The target is a bacterial MaoC family dehydratase: MSGPRRQTVTVPSDIPCPQRWFDDYEAGERFTFGSTTIDEAEIIEFGRKFDPQPFHIDPEAARHTVYGRLIASGWHTGSIMMRLLGEHLLGPSSMGSPGLDELRWLAPVHPGDRLTLVVEVLEMLPSRSKPDRGIVKMAHELVNQHGATVVRSVANMMIARRPRG

The starting binder is a nanobody, numbered sequentially along its chain: QVKLEESGGGSVQAGGSLRLSCAASGHTSSAIEMGWFRQVPGKEREGVARIFLSVDLAWYADSVRDRFTISQDNAKNTVYLQMNSLKLEDTAIYYCTLKRITITFGGGSPDVWGQGTQVTVSS

The two are predicted to dock like this:
């Protein structure tokens, strides 16, 4: 199954991600950022604001649910992923995104979990119709201290190409 | 519940043109990308052209660059592949594809593929 054209020109870039242009990425590259720890107070705060289900806001009530204990909202774990992307990967060449191919919550996140961002470049899609940019398709995952992926997205990152001049 | 219907295939002499259409029906509001792949019997499928719908950004395989154009008609949920200056090596089954966002708590939906339409280029 053939995907987008592979880049054949150069050695992969040593440029840190926030300073990269489109052409500095190569399919198959992997990056690891973080980690960060999530605590109970954060889980409850997010839940009360954005996802006030009992298993996100009340440790005692959570004991009586299918989860058996307090867990973070999926949207909270997605927000942590986005924060780590913003802190470590995205820079001035980022032009936003036309959307995600997928977003999947794969495992519960508990108070005290340590979350690490793992990124893989899946495809490089230079634009012919808008030649100043392209799509870098990336897998973004948060991985807990046990090596389990708790959230995964496949994102279409619109990234500017290096200006001529 | 998304279905893709390709049309516009057929036979043409080398140097000729064809226009493929792919109409999407069903729950299409989450579509992110549509495109065309092709397969020559005995070989793997290869991407031909892909378009990111919301930003109207098109990609083309090198083998078809400057000869093929992908475009969209948003109102009809349809993408087109205009194929000009056709060559013998463009003979293949052409498949329309659609990617949509998949948001799940544990599982996902696969990409959607059409049934394929034959394009045959003869000398």
């Amino acid at each position: 199954m053939s995907g987008p054209r592979r880049q054949t020109v150069t050695v992969p870039s040593d440029i840190p991600c926030p300073q990269r242009w489109f052409d500095d990425y190569e399919a198959g590259e992997r990056f690891t950022f973080g980690s960060t720890t999530i605590d109970e107070a954060e889980i409850i705060e997010f839940g009360r604001k954005f996802d006030p289900q009992p298993f996100h806001i009340d440790p005692e009530a959570a004991r009586h649910t299918v989860y058996g204990r307090l867990i973070a909202s999926g949207w909270h774990t997605g927000s942590i992923m986005m924060r780590l992307l913003g802190e470590h990967l995205l820079g001035p060449s980022s032009m936003g995104s036309p959307g995600l191919d997928e977003l999947r919550w794969l495992a519960p996140v508990h108070p005290g979990d340590r979350l690490t961002l793992v990124v893989e470049v899946l495809e490089m899609l230079p634009s012919r119709s808008k030649p100043d940019r392209g799509i870098v398709k990336m897998a973004h995952e948060l991985v807990n201290q046990h090596g389990a992926t708790v959230v995964r997205s496949v994102a279409n990152m619109m990234i500017a190409r290096r200006p001529r001049g | 519940q998304v279905k893709l219907e390709e049309s516009g295939g057929g036979s043409v002499q080398a140097g000729g043109s064809l226009r493929l259409s792919c109409a999407a029906s069903g729950h299409t509001s989450s579509a992110i990308e549509m495109g065309w792949f092709r397969q020559v019997p005995g070989k793997e499928r290869e991407g031909v052209a892909r378009i990111f719908l919301s930003v109207d950004l098109a990609w083309y395989a090198d083998s078809v660059r400057d000869r093929f154009t992908i475009s969209q008609d948003n109102a009809k949920n349809t993408v087109y592949l205009q194929m000009n200056s056709l060559k013998l090596e463009d003979t293949a089954i052409y498949y329309c594809t659609l990617k949509r966002i998949t948001i799940t708590f544990g599982g996902g939906s696969p990409d959607v593929w059409g049934q394929g339409t034959q394009v045959t280029v003869s000398s």

All structures and binding effects described here are computed predictions, not laboratory measurements.

With L57K/W59Q, the binder is predicted to hold the target far more loosely. In the starting CDR2, L57 lies against target S127, R133, I135 and M158, while W59 covers target L125 and P126. The variant has no reliable pose, probably because polar side chains are poor substitutes on this largely hydrophobic surface.

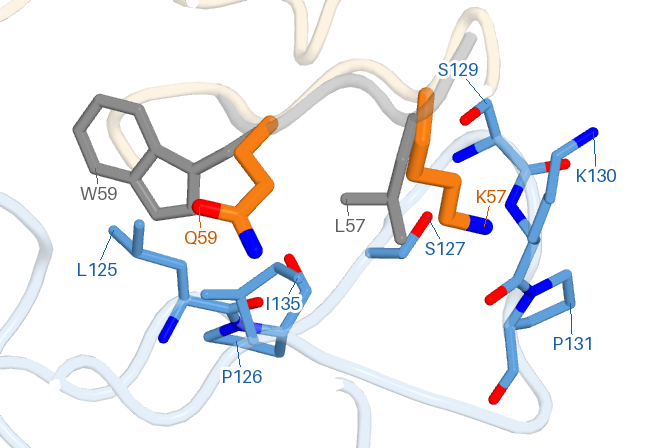
L57K/W59Q laid onto the earlier pose near target L125, P126, S127 and I135, with old side chains gray, new ones orange and target residues blue. Here and below, any dashes link polar atoms that lie close in one sampled model; the discussion ignores those that don't recur across predictions.

For predicted binding, F52M/G108N is highly detrimental. Binder F52 nestles among target P98, L125, I135 and N156, whereas G108, in CDR3, only grazes target R104. The variant cannot be placed with confidence. A flexible methionine may not replace the flat ring, although losing the glycine could also matter.

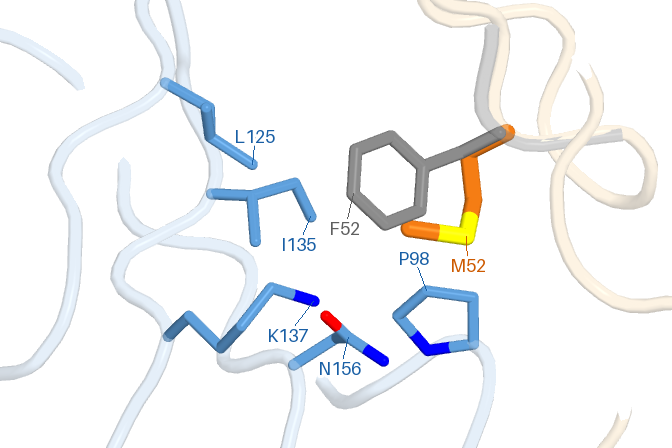
F52M with target P98, L125, I135, K137 and N156.

On introducing F52R/I103R/G108E, modelled binding deteriorates sharply. Charges replace the binder's F52 ring, its I103, which rests on target W105, and its G108. No dependable pose remains, plausibly because two greasy contacts would now have to accommodate arginines.

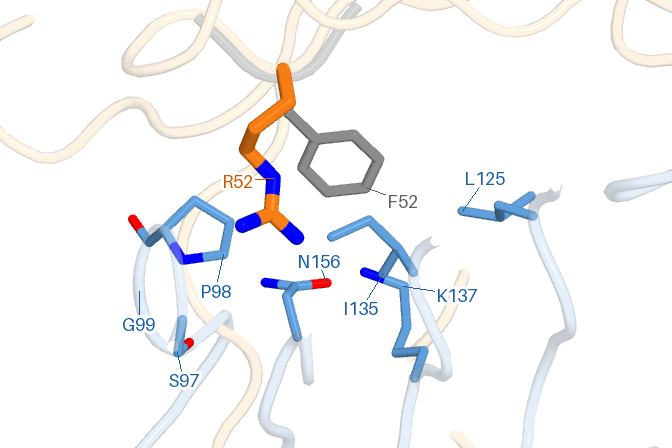
F52R laid onto the earlier pose near target P98, L125, I135 and K137.

Consider F52L/L57Y, which greatly lowers the expected affinity. Both binder positions keep substantial nonpolar surface, yet no convincing complex forms. With a smaller side chain at 52 and a bulkier one at 57, the result suggests that shape matters here as well as hydrophobicity.

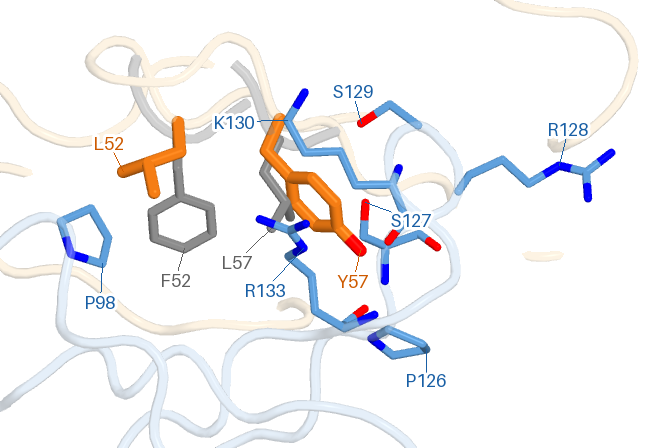
F52L/L57Y laid onto the earlier pose near target P98, S127 and R133.

Versus the starting design, I101M/T102V/G107P is predicted to bind better, and it becomes the best design so far. The mutated residues keep their partners: M101 touches target L100, V102 meets target E102 and retains backbone hydrogen bonds to target D101 and L103, and P107 skims target R104. The gains lie nearby, where binder T104 now leans on target R104, G108 forms a backbone hydrogen bond to that arginine, and P110 reaches target D101. Proline may stiffen the loop and valine may favor its strand-like pairing, but their contributions cannot be separated.

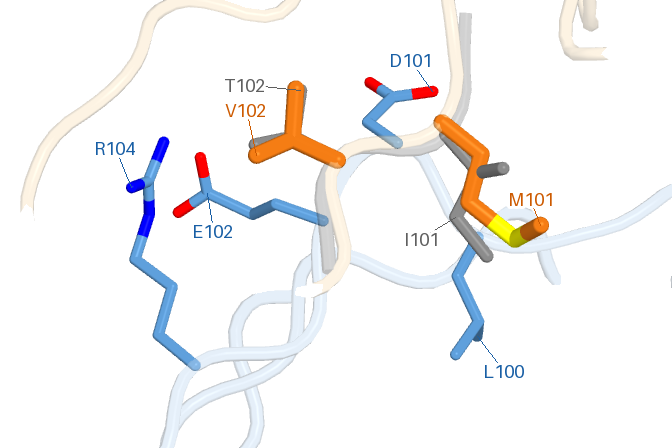
I101M and T102V with target L100, D101, E102 and R104.

With R100Y/G108D, the modelled grip is much looser than in the best design so far. Binder position 100 remains marginal to target D101, and D108 keeps the backbone bond to target R104. Binder T104 trades its packing against that arginine for a hydrogen bond, and P110 loses target D101. An aspartate near an arginine might seem attractive, but no salt bridge appears, and the loop probably sits less snugly.

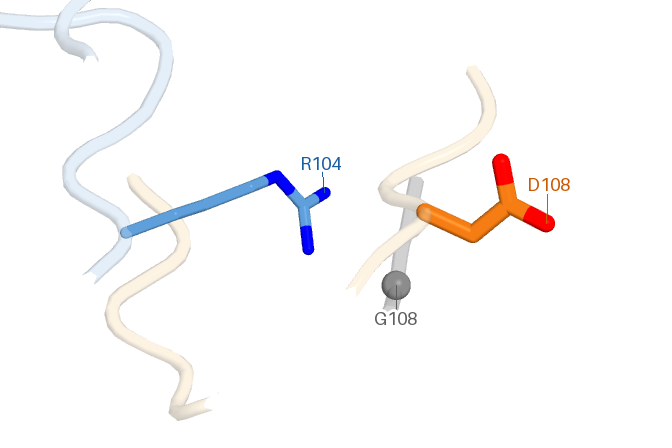
G108D beside target R104.

For predicted binding, R100Q/F105A is beneficial, and both mutations are carried forward. Binder Q100 hardly meets target D101, like the arginine before it, and A105 gives up most of the phenylalanine's contact with target W105. The contacts do not explain the gain, though evidently this aromatic pairing can be spared.

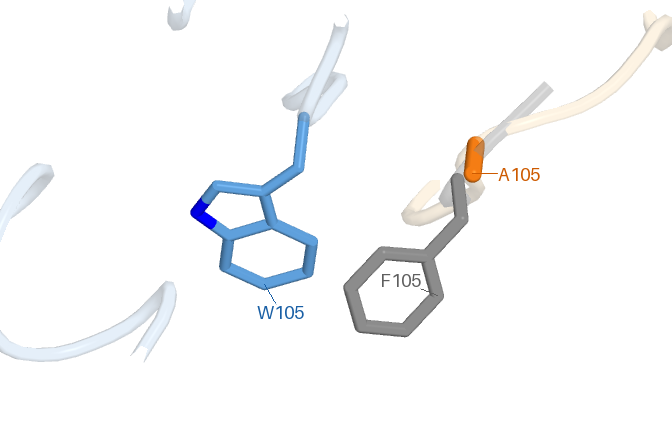
F105A beside target W105.

With E33V/R50P/V55M, computed binding deteriorates severely. The mutations remove two salt bridges, from binder E33 in CDR1 to target K137 and from binder R50 to target E123, and enlarge V55, which sits against target P98 and M158. No credible pose is found. Lost charge pairing, a strand distorted by proline or crowding at 55 could each be responsible.

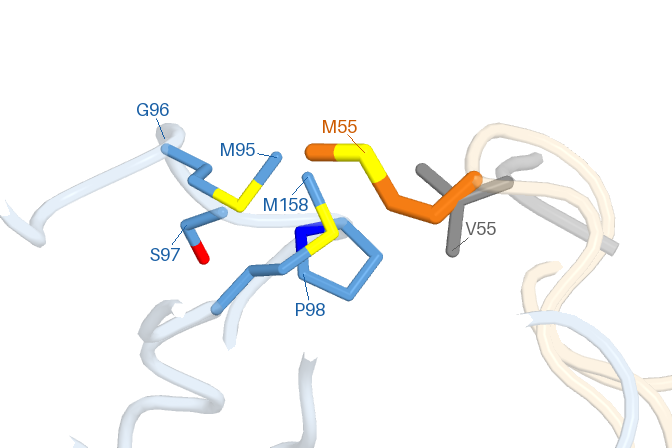
V55M with target G96, S97, P98 and M158.

Consider next R50L/K99R, for which predicted affinity falls steeply. Binder L50 makes no stable contact, forfeiting the arginine's bridge to target E123 and its packing against target L125. Binder R99 gains a salt bridge to target D101 but approaches the like-charged target K137. Despite a new backbone bond from A58 to target S127, binder residues 57, 103 and 110 lose contacts. The new bridge apparently cannot make up for these losses.

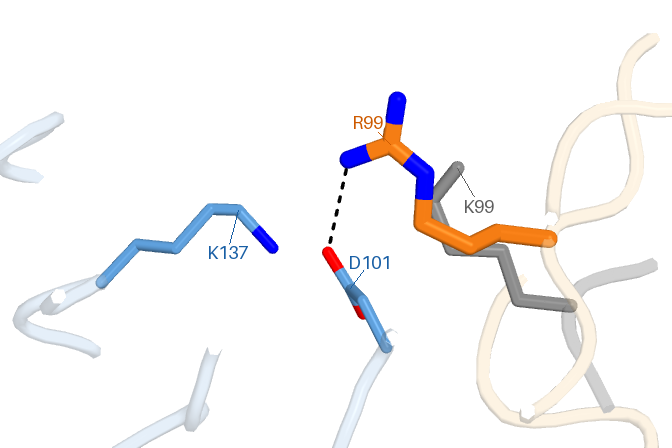
K99R with target D101 and K137.

Versus the best design so far, A58K/T104M is expected to bind worse. Both binder positions retain their backbone hydrogen bonds, 58 to target R128 and S129 and 104 to target L103. K58 adds contact with target S129, and V102 settles against target E102, but binder V55 loses target M158 and I103 loses its packing against target L103. Peripheral gains seem to come at the cost of hydrophobic fit.

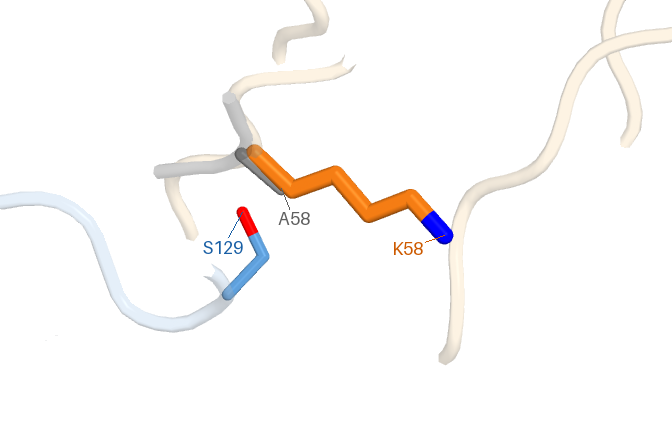
A58K beside target S129.

With I32V/M101A, the binder is predicted to hold the target about as tightly as before, and neither mutation is kept. Binder V32 rests on target G99, where isoleucine only brushed the surface, while A101 largely relinquishes target L100. Either the effects offset each other or neither side chain contributes much.

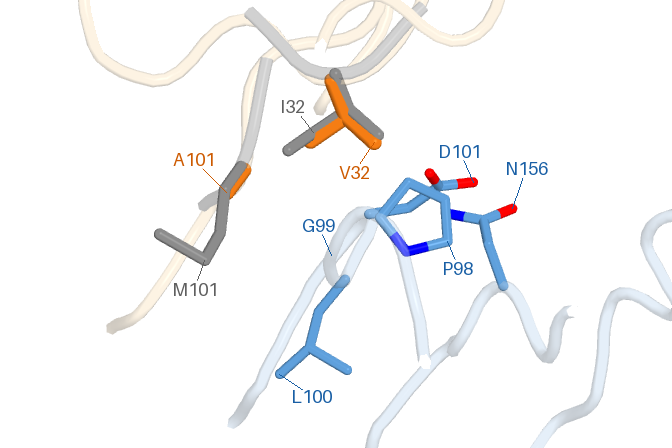
I32V/M101A with target P98, G99, L100, D101 and N156.

For modelled binding, F52W/I103S is very detrimental, leaving no trustworthy pose. Tryptophan may be too large for the site that binder F52 occupies, and serine lacks the nonpolar bulk that binder I103 lays against target L103 and W105. Either could account for the loss.

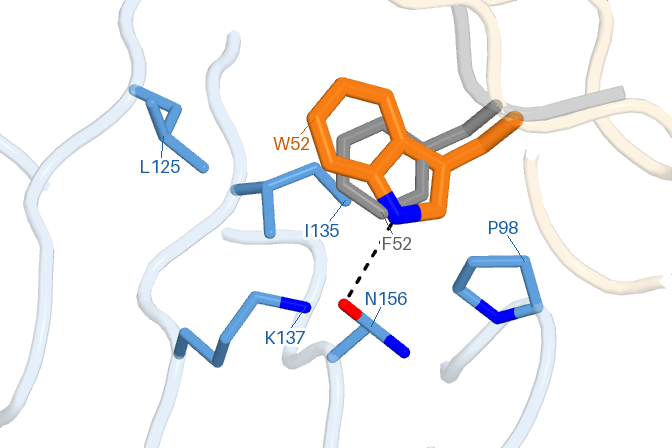
F52W with target P98, L125, I135, K137 and N156.

On introducing I32F/G108Y, predicted binding deteriorates drastically. Binder I32 lies just off the target stretch from P98 to D101, and G108 bonds to target R104 through its backbone. The pose becomes uncertain, perhaps because there is too little room for these rings or because the loop needs its glycine.

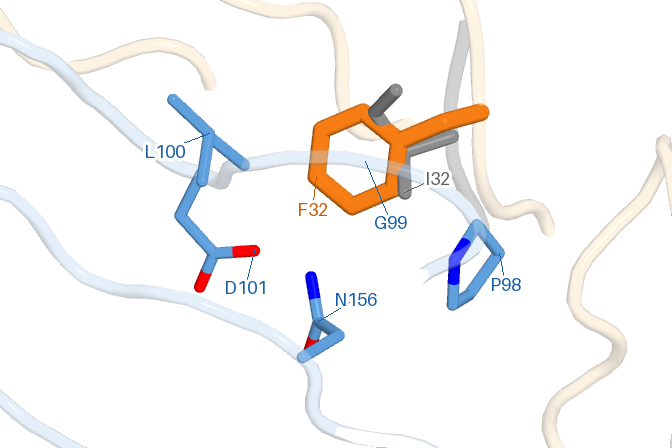
I32F with target P98, G99, L100, D101 and N156.

Consider Q100R/P110R, which lowers the computed affinity. The restored binder R100 scarcely reaches target D101, and R110 abandons the proline's contact with that aspartate. Binder A58 gains a backbone bond to target S127, but the bridge from E33 to target K137 disappears. Adding positive charge near an acidic residue thus yields no salt bridge, and removing proline may loosen the loop.

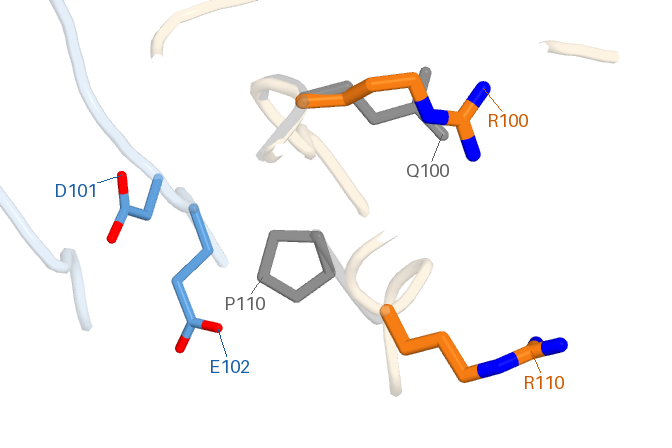
Q100R/P110R with target D101 and E102.

Versus the best design so far, L57V/V102L is predicted to bind better and takes its place. Binder V57 keeps target S127 but withdraws from R133, I135 and M158, while L102 preserves its backbone pairing and adds side-chain contact with target E102. Backbone hydrogen bonds also form from binder V55 to target K130 and from binder T104 to target W105, the latter restoring a bond of the starting design. The pair may let both loops seat more closely.

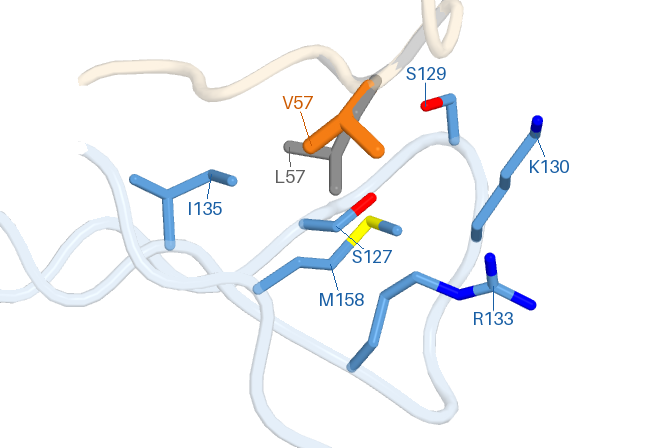
L57V with target S127, K130, R133, I135 and M158.

With E33Y/V55E/T104A, the binder is expected to hold the target far more loosely, and no pose is well supported. Binder Y33 cannot form the salt bridge to target K137, E55 brings charge to the nonpolar target P98 and M158, and A104 shortens a side chain that lay against target R104. Each is a plausible cause.

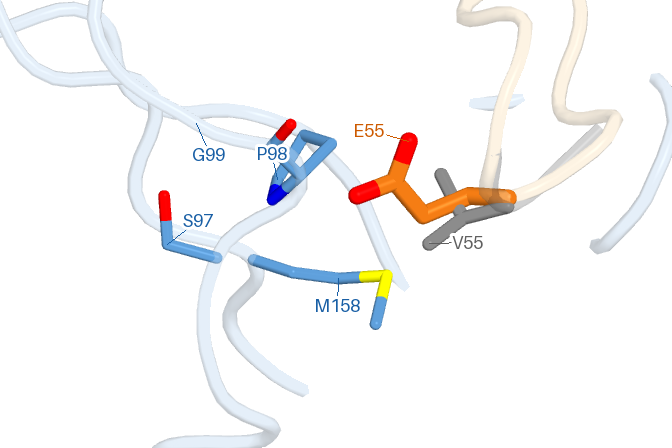
V55E laid onto the earlier pose near target S97, P98, G99 and M158.

The best design overall carries L57V/R100Q/I101M/T102L/F105A/G107P. It has a confidently modelled interface and is predicted to bind far better than the start. Its sequence is: QVKLEESGGGSVQAGGSLRLSCAASGHTSSAIEMGWFRQVPGKEREGVARIFLSVDVAWYADSVRDRFTISQDNAKNTVYLQMNSLKLEDTAIYYCTLKQMLITAGPGSPDVWGQGTQVTVSS

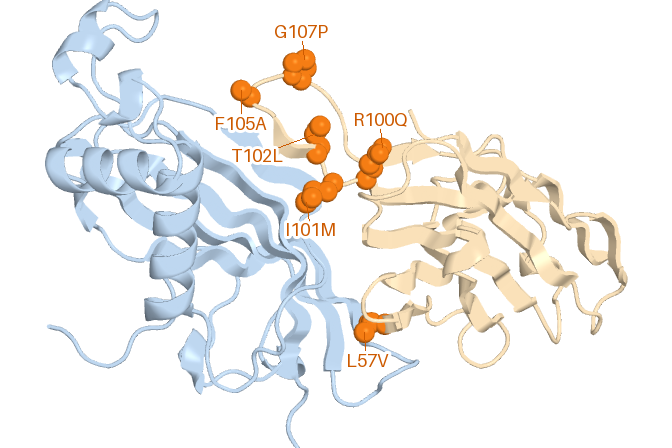
The final complex, with the target pale blue, the binder pale orange and side chains that differ from the start as orange spheres.

The predictions favor a binder that grips two regions of this target, although every variant combines mutations, so single-position preferences remain inferences. In the first, binder residues 102 to 104 pair their backbone with the target strand from D101 to W105. Leucine suits binder position 102, isoleucine at 103 covers target W75, L103 and W105, and threonine at 104 meets target R104. The rest of CDR3 fares best with Q100, a small residue at 105, prolines at 107 and 110, and glycine at 108.

In the second, the models favor closely fitted nonpolar side chains on the binder: F52 among target P98, L125, I135 and N156, valines at 55 and 57, and W59 over target L125 and P126. Binder A58 adds backbone bonds to the adjoining target loop, and salt bridges join binder E33, R50 and D66 to target K137, E123 and R128, respectively. The changes to avoid are those that put charge into the hydrophobic contacts, remove the bridges at 33 and 50, or replace F52 or G108, since every variant that does so is predicted to bind far worse.